User: What surface does this 64-residue minibinder cover on its target, a DUF922 domain-containing protein from Alphaproteobacteria?

Target: MKVAETIPKPAMKTFTVKGKTIVEVFNALEKHKWWGRYRSNESARWTGSGKMMNRISVTAKPVIYLPVWANYKSVNKPSQKSWDKMLKALKKHEEHHHTIFTEEVAAWKKEMEADGDQSKSDVEAAWKAFKKNTQKAQDDYDKRTNHGEKEGVVLEQP

Starting binder: QSLKDFAKYKPKTLEEAKEFLKKGVKEGLSPVTLEIFSEYNFDFDSEEIKKLAKEIFDEVMKEQ

The two are predicted to dock like this:
């Protein structure tokens, strides 16, 4: 089985939160339900001869979402510093989700290339299993880090 | 102009990158936000862009 992967660097998308204080922006982030998000947006296609698949093409359109603080310029420097510290940690946390995804794809590619050609239904099942296992790895990372808190994804009051 | 427009912009030249960074500072973006946008949307060296974003932020804040 041949597996080709096309996984670009993530796109950056933002959302805006408002607040004149760290407490207000914390509340805005909590209302948003997530402070940052990674989405791999993966898909796969497979081709072959007759009933047997011999090629898989994996593509992704990964996206990282990060917050922007609308009032950042107008707040005091300690509040700016608290935000910047959190944002650096949040960026790294979301980038680690991308690392997990790329590692899961690479491992799956190796497994599939070690196998011979497979039926369409077997490839479909393998792809579904890959997505389930990858989501578990992502969820386990968030559990280990308490959704990034253990890595510094916190807003400290100055 | 919205901060969303800045996040999607992909400058093709260093001069275009400098102009957009200056606009981002005037719109109230932090230097960390500018650094992140530059890293993801600019095709320039990441260390050079980090330094440029900080320099532009400091320069614009002095003028205000």

Reply: It covers strand residues of the target, including Met12, Leu66 and Val68, and helical ones, including Tyr72, Asp84, Leu87, Lys91 and Glu95, mainly using its third helix. All structures and binding outcomes here are computed, not measured.

User: Take the starting binder as the template, meaning the best design so far. How does G28E+E39K+Y40W stack up against it?

Reply: Far behind in predicted binding, with no reliable pose. In the template, binder Glu39 forms a salt bridge with target Lys91, while binder Tyr40 packs against target Pro10, Met12 and Ile64 and hydrogen-bonds to Glu95. Charge reversal and a bulkier ring could disrupt both, though the glycine change in the loop may also contribute.

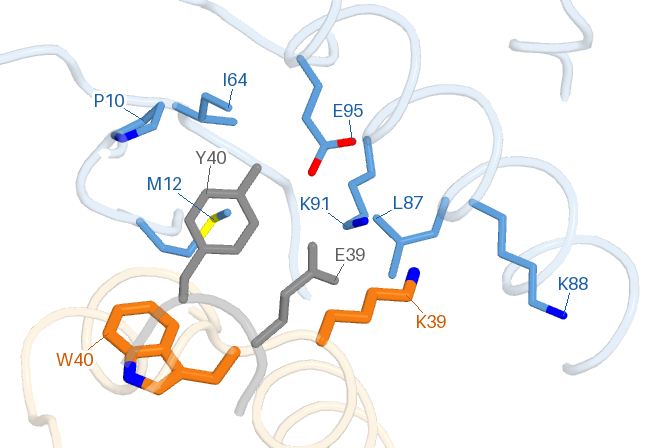
Y40W and E39K overlaid on the template's pose near target Met12, Lys91 and Glu95, with old side chains gray, new ones orange and target residues blue. Throughout, dashed lines are the polar contacts of just the one model drawn; the discussion ignores those that don't recur across predictions.

User: True or false: L29K+I36L+M61V would alter recognition of the target.

Reply: True; predicted recognition is much poorer, and the placement is uncertain. Binder Leu29 and Met61 only graze the target, but Ile36 nestles among target Met12, Leu66, Leu87 and Lys91. Leucine's different branching may fit badly there, although no mutation is isolated.

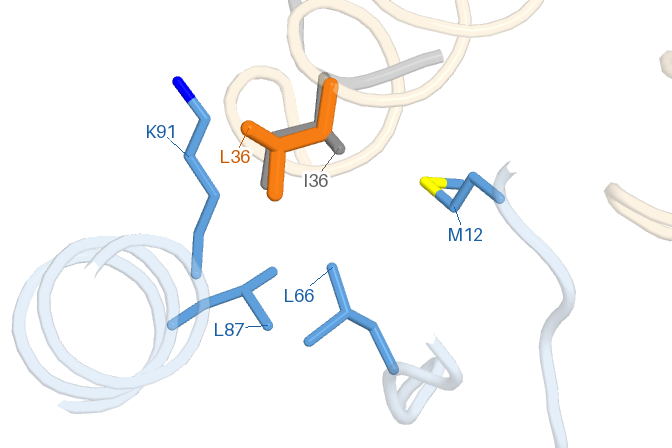
I36L beside target Met12, Leu66, Leu87 and Lys91.

User: What is the expected outcome of P31K?

Reply: Likely impaired binding. Binder Pro31, at the start of the third helix, rests against target Tyr72, whereas lysine finds no lasting contact. A new backbone hydrogen bond from binder Lys26 to target Lys73 apparently cannot make up for the lost ring-on-ring packing.

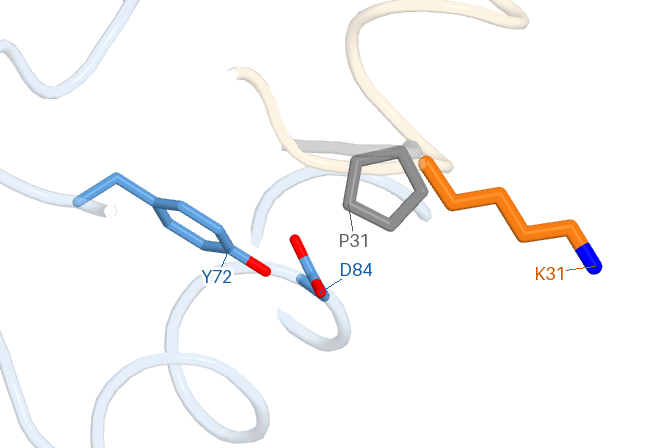
P31K near target Tyr72 and Asp84.

User: Is binding gained or reduced with D45E?

Reply: Gained, by prediction, so D45E enters the template. Neither acid keeps steady contact with the target from this binder loop, so the contacts leave the gain unexplained.

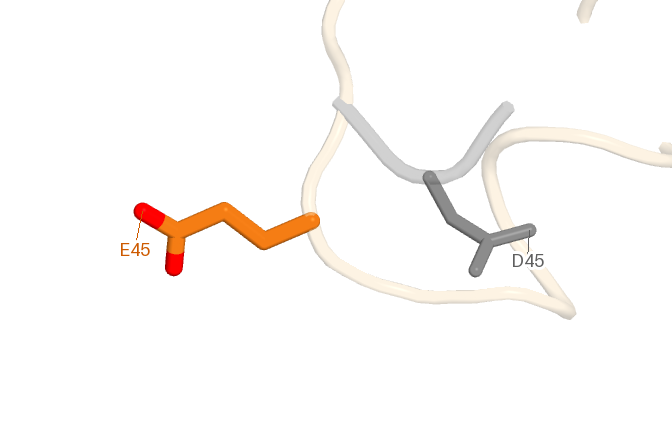
D45E, with the old binder overlaid on the new pose and no target residue close enough to show.

User: F37V: keep or toss?

Reply: Predicted binding is about level, and the template retains Phe37. This third-helix ring lies against target Met12 and Thr14, while the smaller valine loses those contacts, suggesting that they are dispensable.

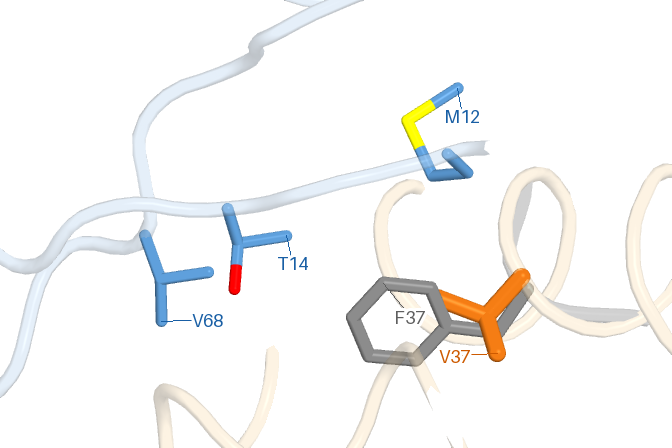
F37V near target Met12, Thr14 and Val68.

User: If the template acquired L3Y+P31K+E39G, which way would binding move?

Reply: Sharply downward, most likely, with no dependable pose. Binder Leu3, in the first helix, normally contacts target Thr16 and Val68. P31K is already unfavorable alone, and glycine at 39 removes the charged partner of target Lys91 and may loosen the helix.

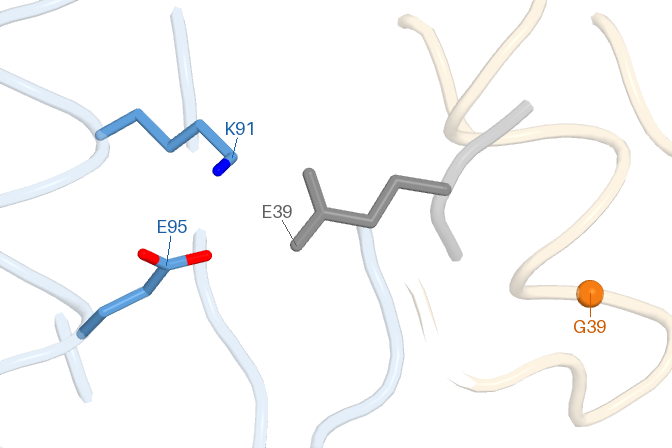
E39G overlaid on the template's pose near target Lys91 and Glu95.

User: How does L3F+A7L+I36K compare with the template?

Reply: It falls far behind in the predictions, without a settled pose. Two mutations enlarge first-helix side chains facing the target's strands. The third puts a charge into the largely hydrophobic patch beside target Lys91, a plausible but unisolated cause.

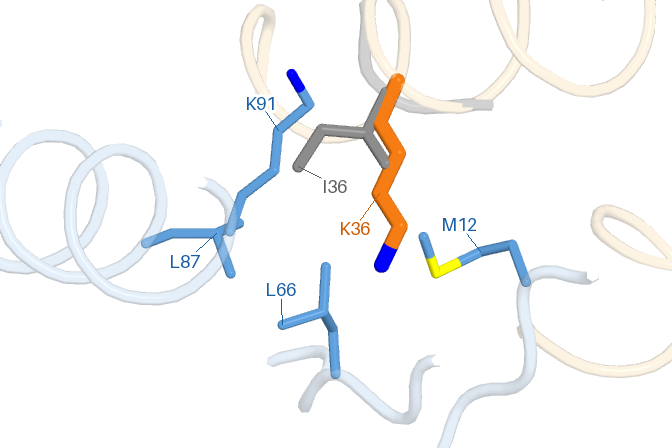
I36K overlaid on the template's pose among target Met12, Leu66, Leu87 and Lys91.

User: True or false: V32L would change recognition.

Reply: True; it is predicted to worsen greatly. Like valine, binder Leu32 packs against target Asp84, Leu87 and Lys88, but binder Ser30 loses its hydrogen bond to Asp84. Binder Phe57 and Met61 also pick up contacts with target Tyr72 and Lys73, respectively, suggesting that the longer side chain shifts how the binder sits.

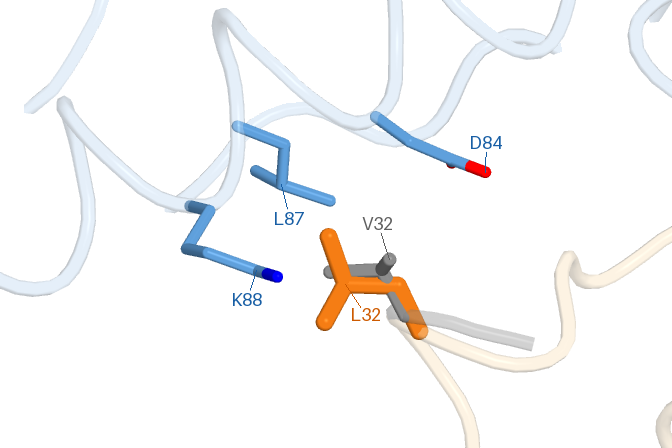
V32L against target Asp84, Leu87 and Lys88.

User: What outcome is expected for E39Y?

Reply: Likely much weaker binding. Binder residue 39 keeps its backbone hydrogen bond to target Lys9 but loses the salt bridge to Lys91. That pairing seems to outweigh any repulsion between the glutamate and nearby target Glu95.

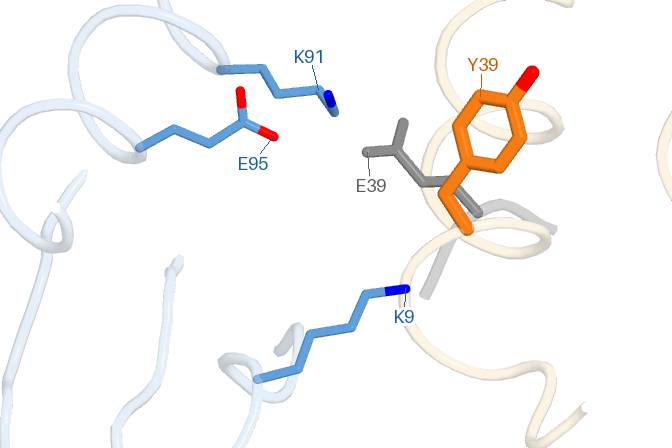
E39Y near target Lys9, Lys91 and Glu95.

User: Does A7E+P31L+Y40F gain or lose binding?

Reply: It is predicted to lose a great deal, and no convincing pose emerges. Binder position 7 gains a charge near target Met12, the proline against target Tyr72 disappears, and Phe40 lacks the hydroxyl that can bond to target Glu95. Their effects cannot be separated.

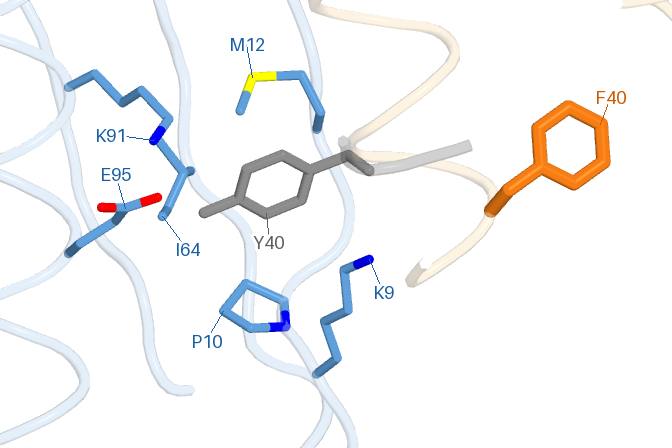
Y40F overlaid on the template's pose near target Pro10, Met12, Ile64 and Glu95.

User: Keep or toss S30L?

Reply: Toss; predicted binding drops steeply and the pose becomes uncertain. Binder Ser30, in the loop before the third helix, touches target Tyr72 and hydrogen-bonds to Asp84. Leucine's side chain cannot donate that bond and may crowd the site.

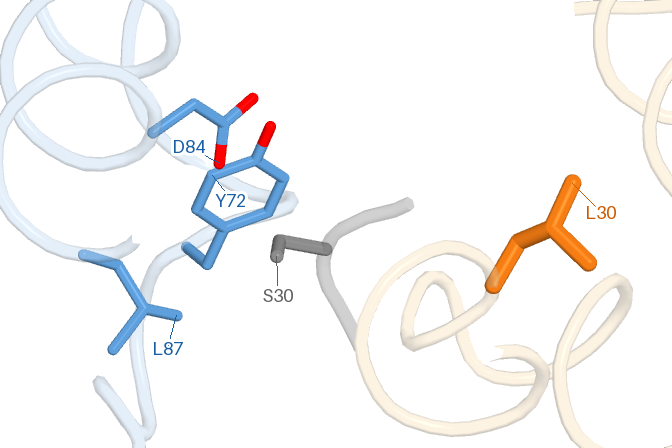
S30L overlaid on the template's pose near target Tyr72, Asp84 and Leu87.

User: Where would binding go with A7M+L29F+S30D?

Reply: Far down, most likely, with no trustworthy placement. Binder positions 7 and 29 grow where they previously just brushed the target. Aspartate at 30 would face the like charge of target Asp84, which suggests repulsion, though this variant does not isolate it.

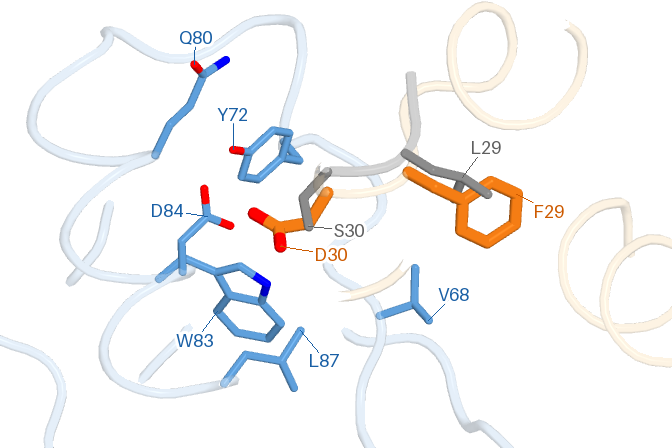
S30D and L29F overlaid on the template's pose near target Val68, Tyr72 and Asp84.

User: How does P31D+I36V+Y40Q stack up?

Reply: Far behind the template in modelled binding, and without a firm pose. All three mutations remove hydrophobic surface from the third helix, facing target Tyr72, Leu66 and Pro10, respectively. Any or all could be responsible.

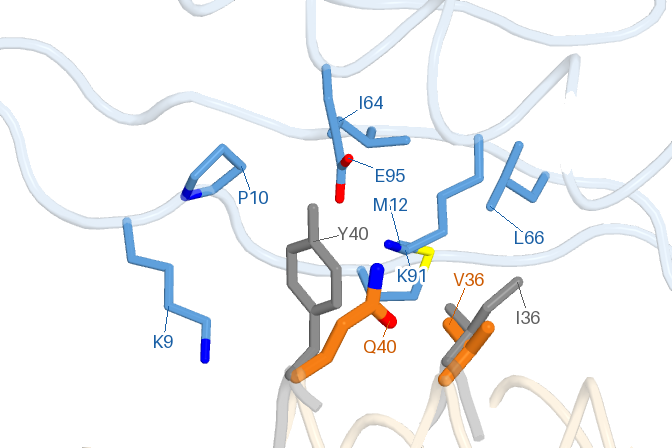
Y40Q and I36V overlaid on the template's pose near target Pro10, Met12, Leu66 and Glu95.

User: True or false: L3Y+T33S+Y40F would affect recognition.

Reply: True; predicted recognition declines. Binder Tyr3 keeps leucine's contacts with target Thr16 and Val68, while Ser33 skims only target Leu87, no longer Val68. Binder Phe40 still packs around target Pro10 and Met12 but loses the hydrogen bond to Glu95, and binder Glu39 loses its backbone bond to target Lys9. These polar losses may explain the decline, but no single mutation can be blamed.

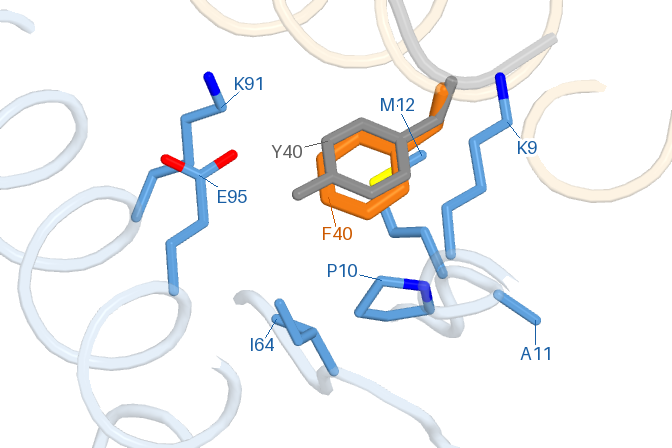
Y40F among target Pro10, Ala11, Met12, Ile64, Lys91 and Glu95.

User: What is expected from L52K?

Reply: Likely improved binding, and L52K joins D45E in the template. This fourth-helix position has no persistent target contact before or after. Lysine may suit the binder's own surface better, but that is conjecture.

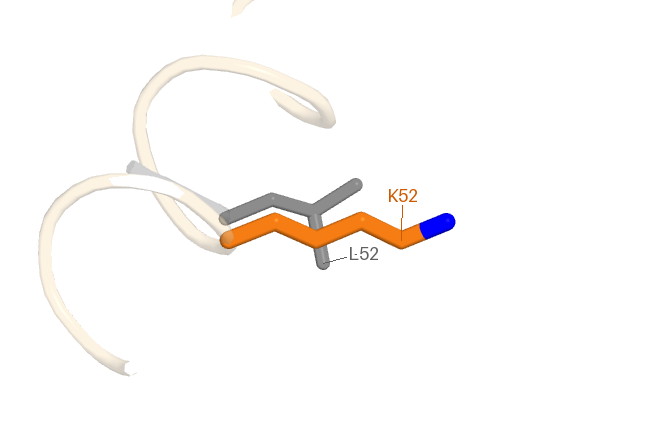
L52K, with no target residue close enough to show.

User: Is binding gained or reduced with P31I?

Reply: Reduced, according to the prediction. Isoleucine only grazes target Tyr72, where proline packs against it. Together with the lysine result, this suggests that proline's compact ring or rigid backbone matters more than hydrophobicity alone.

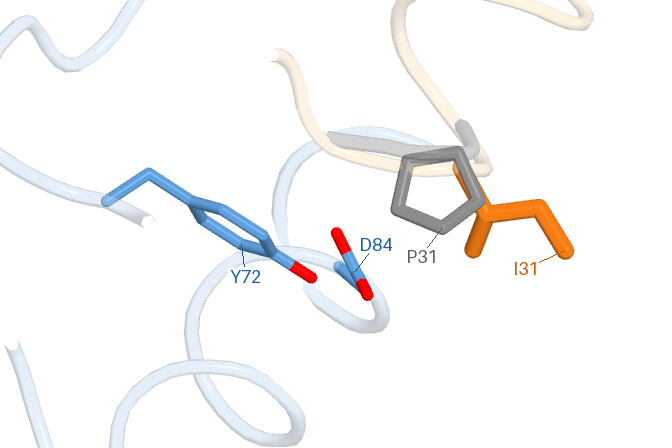
P31I near target Tyr72 and Asp84.

User: L3F+K8E+E55K: keep or toss?

Reply: Keep; predicted binding improves, and all three enter the template. Binder Phe3 retains the contacts with target Thr16 and Val68 and also reaches Ala70. Binder Glu8 now brushes target Met12 and Lys13, whose charge may suit it, while position 55 still makes no steady contact. Broader packing and better charge matching are plausible, but the credit belongs to the combination.

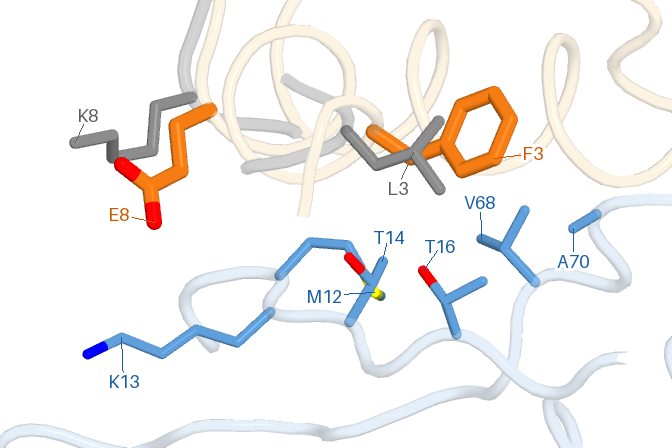
L3F and K8E near target Met12, Lys13, Thr16, Val68 and Ala70.

User: Which design is best overall, and what does this target want from a binder?

Reply: The best carries L3F+K8E+D45E+L52K+E55K. It is predicted to bind far better than the starting binder, with a confidently modelled interface in which binder Asp43 also forms a salt bridge with target Lys9.

Final binder: QSFKDFAEYKPKTLEEAKEFLKKGVKEGLSPVTLEIFSEYNFDFESEEIKKKAKKIFDEVMKEQ

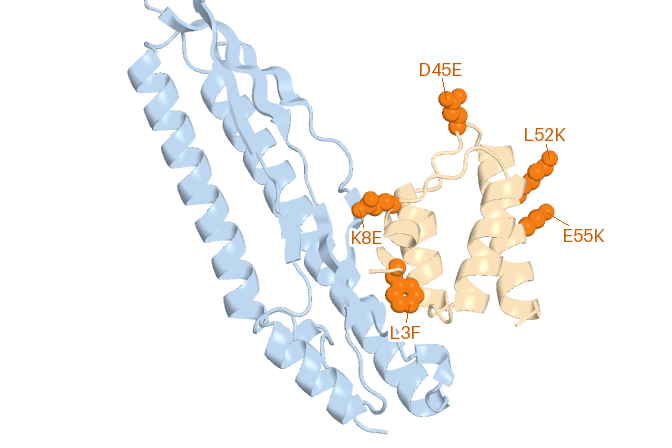
The final complex, with the target pale blue, the binder pale orange and side chains that differ from the start as orange spheres.

The predictions favor preserving the third helix and the loop leading into it. The clearest evidence supports a small hydrogen-bond donor at binder position 30 for target Asp84, proline at 31 against target Tyr72, a compact valine at 32 beside target Leu87, and glutamate at 39 for target Lys91.

They also favor isoleucine at binder position 36, against target Met12 and Leu66, and tyrosine at 40, which combines packing with a hydrogen bond to target Glu95, though both are changed only in combinations. Binder position 37 tolerates a smaller side chain, and position 3 accommodates phenylalanine over target Val68. Gains can also come from outside the interface, as at 45 and 52.

The predictions argue against adding bulk at binder positions 30 or 32, replacing Pro31, or giving up the acid at 39 and, less certainly, against placing a charge at 36.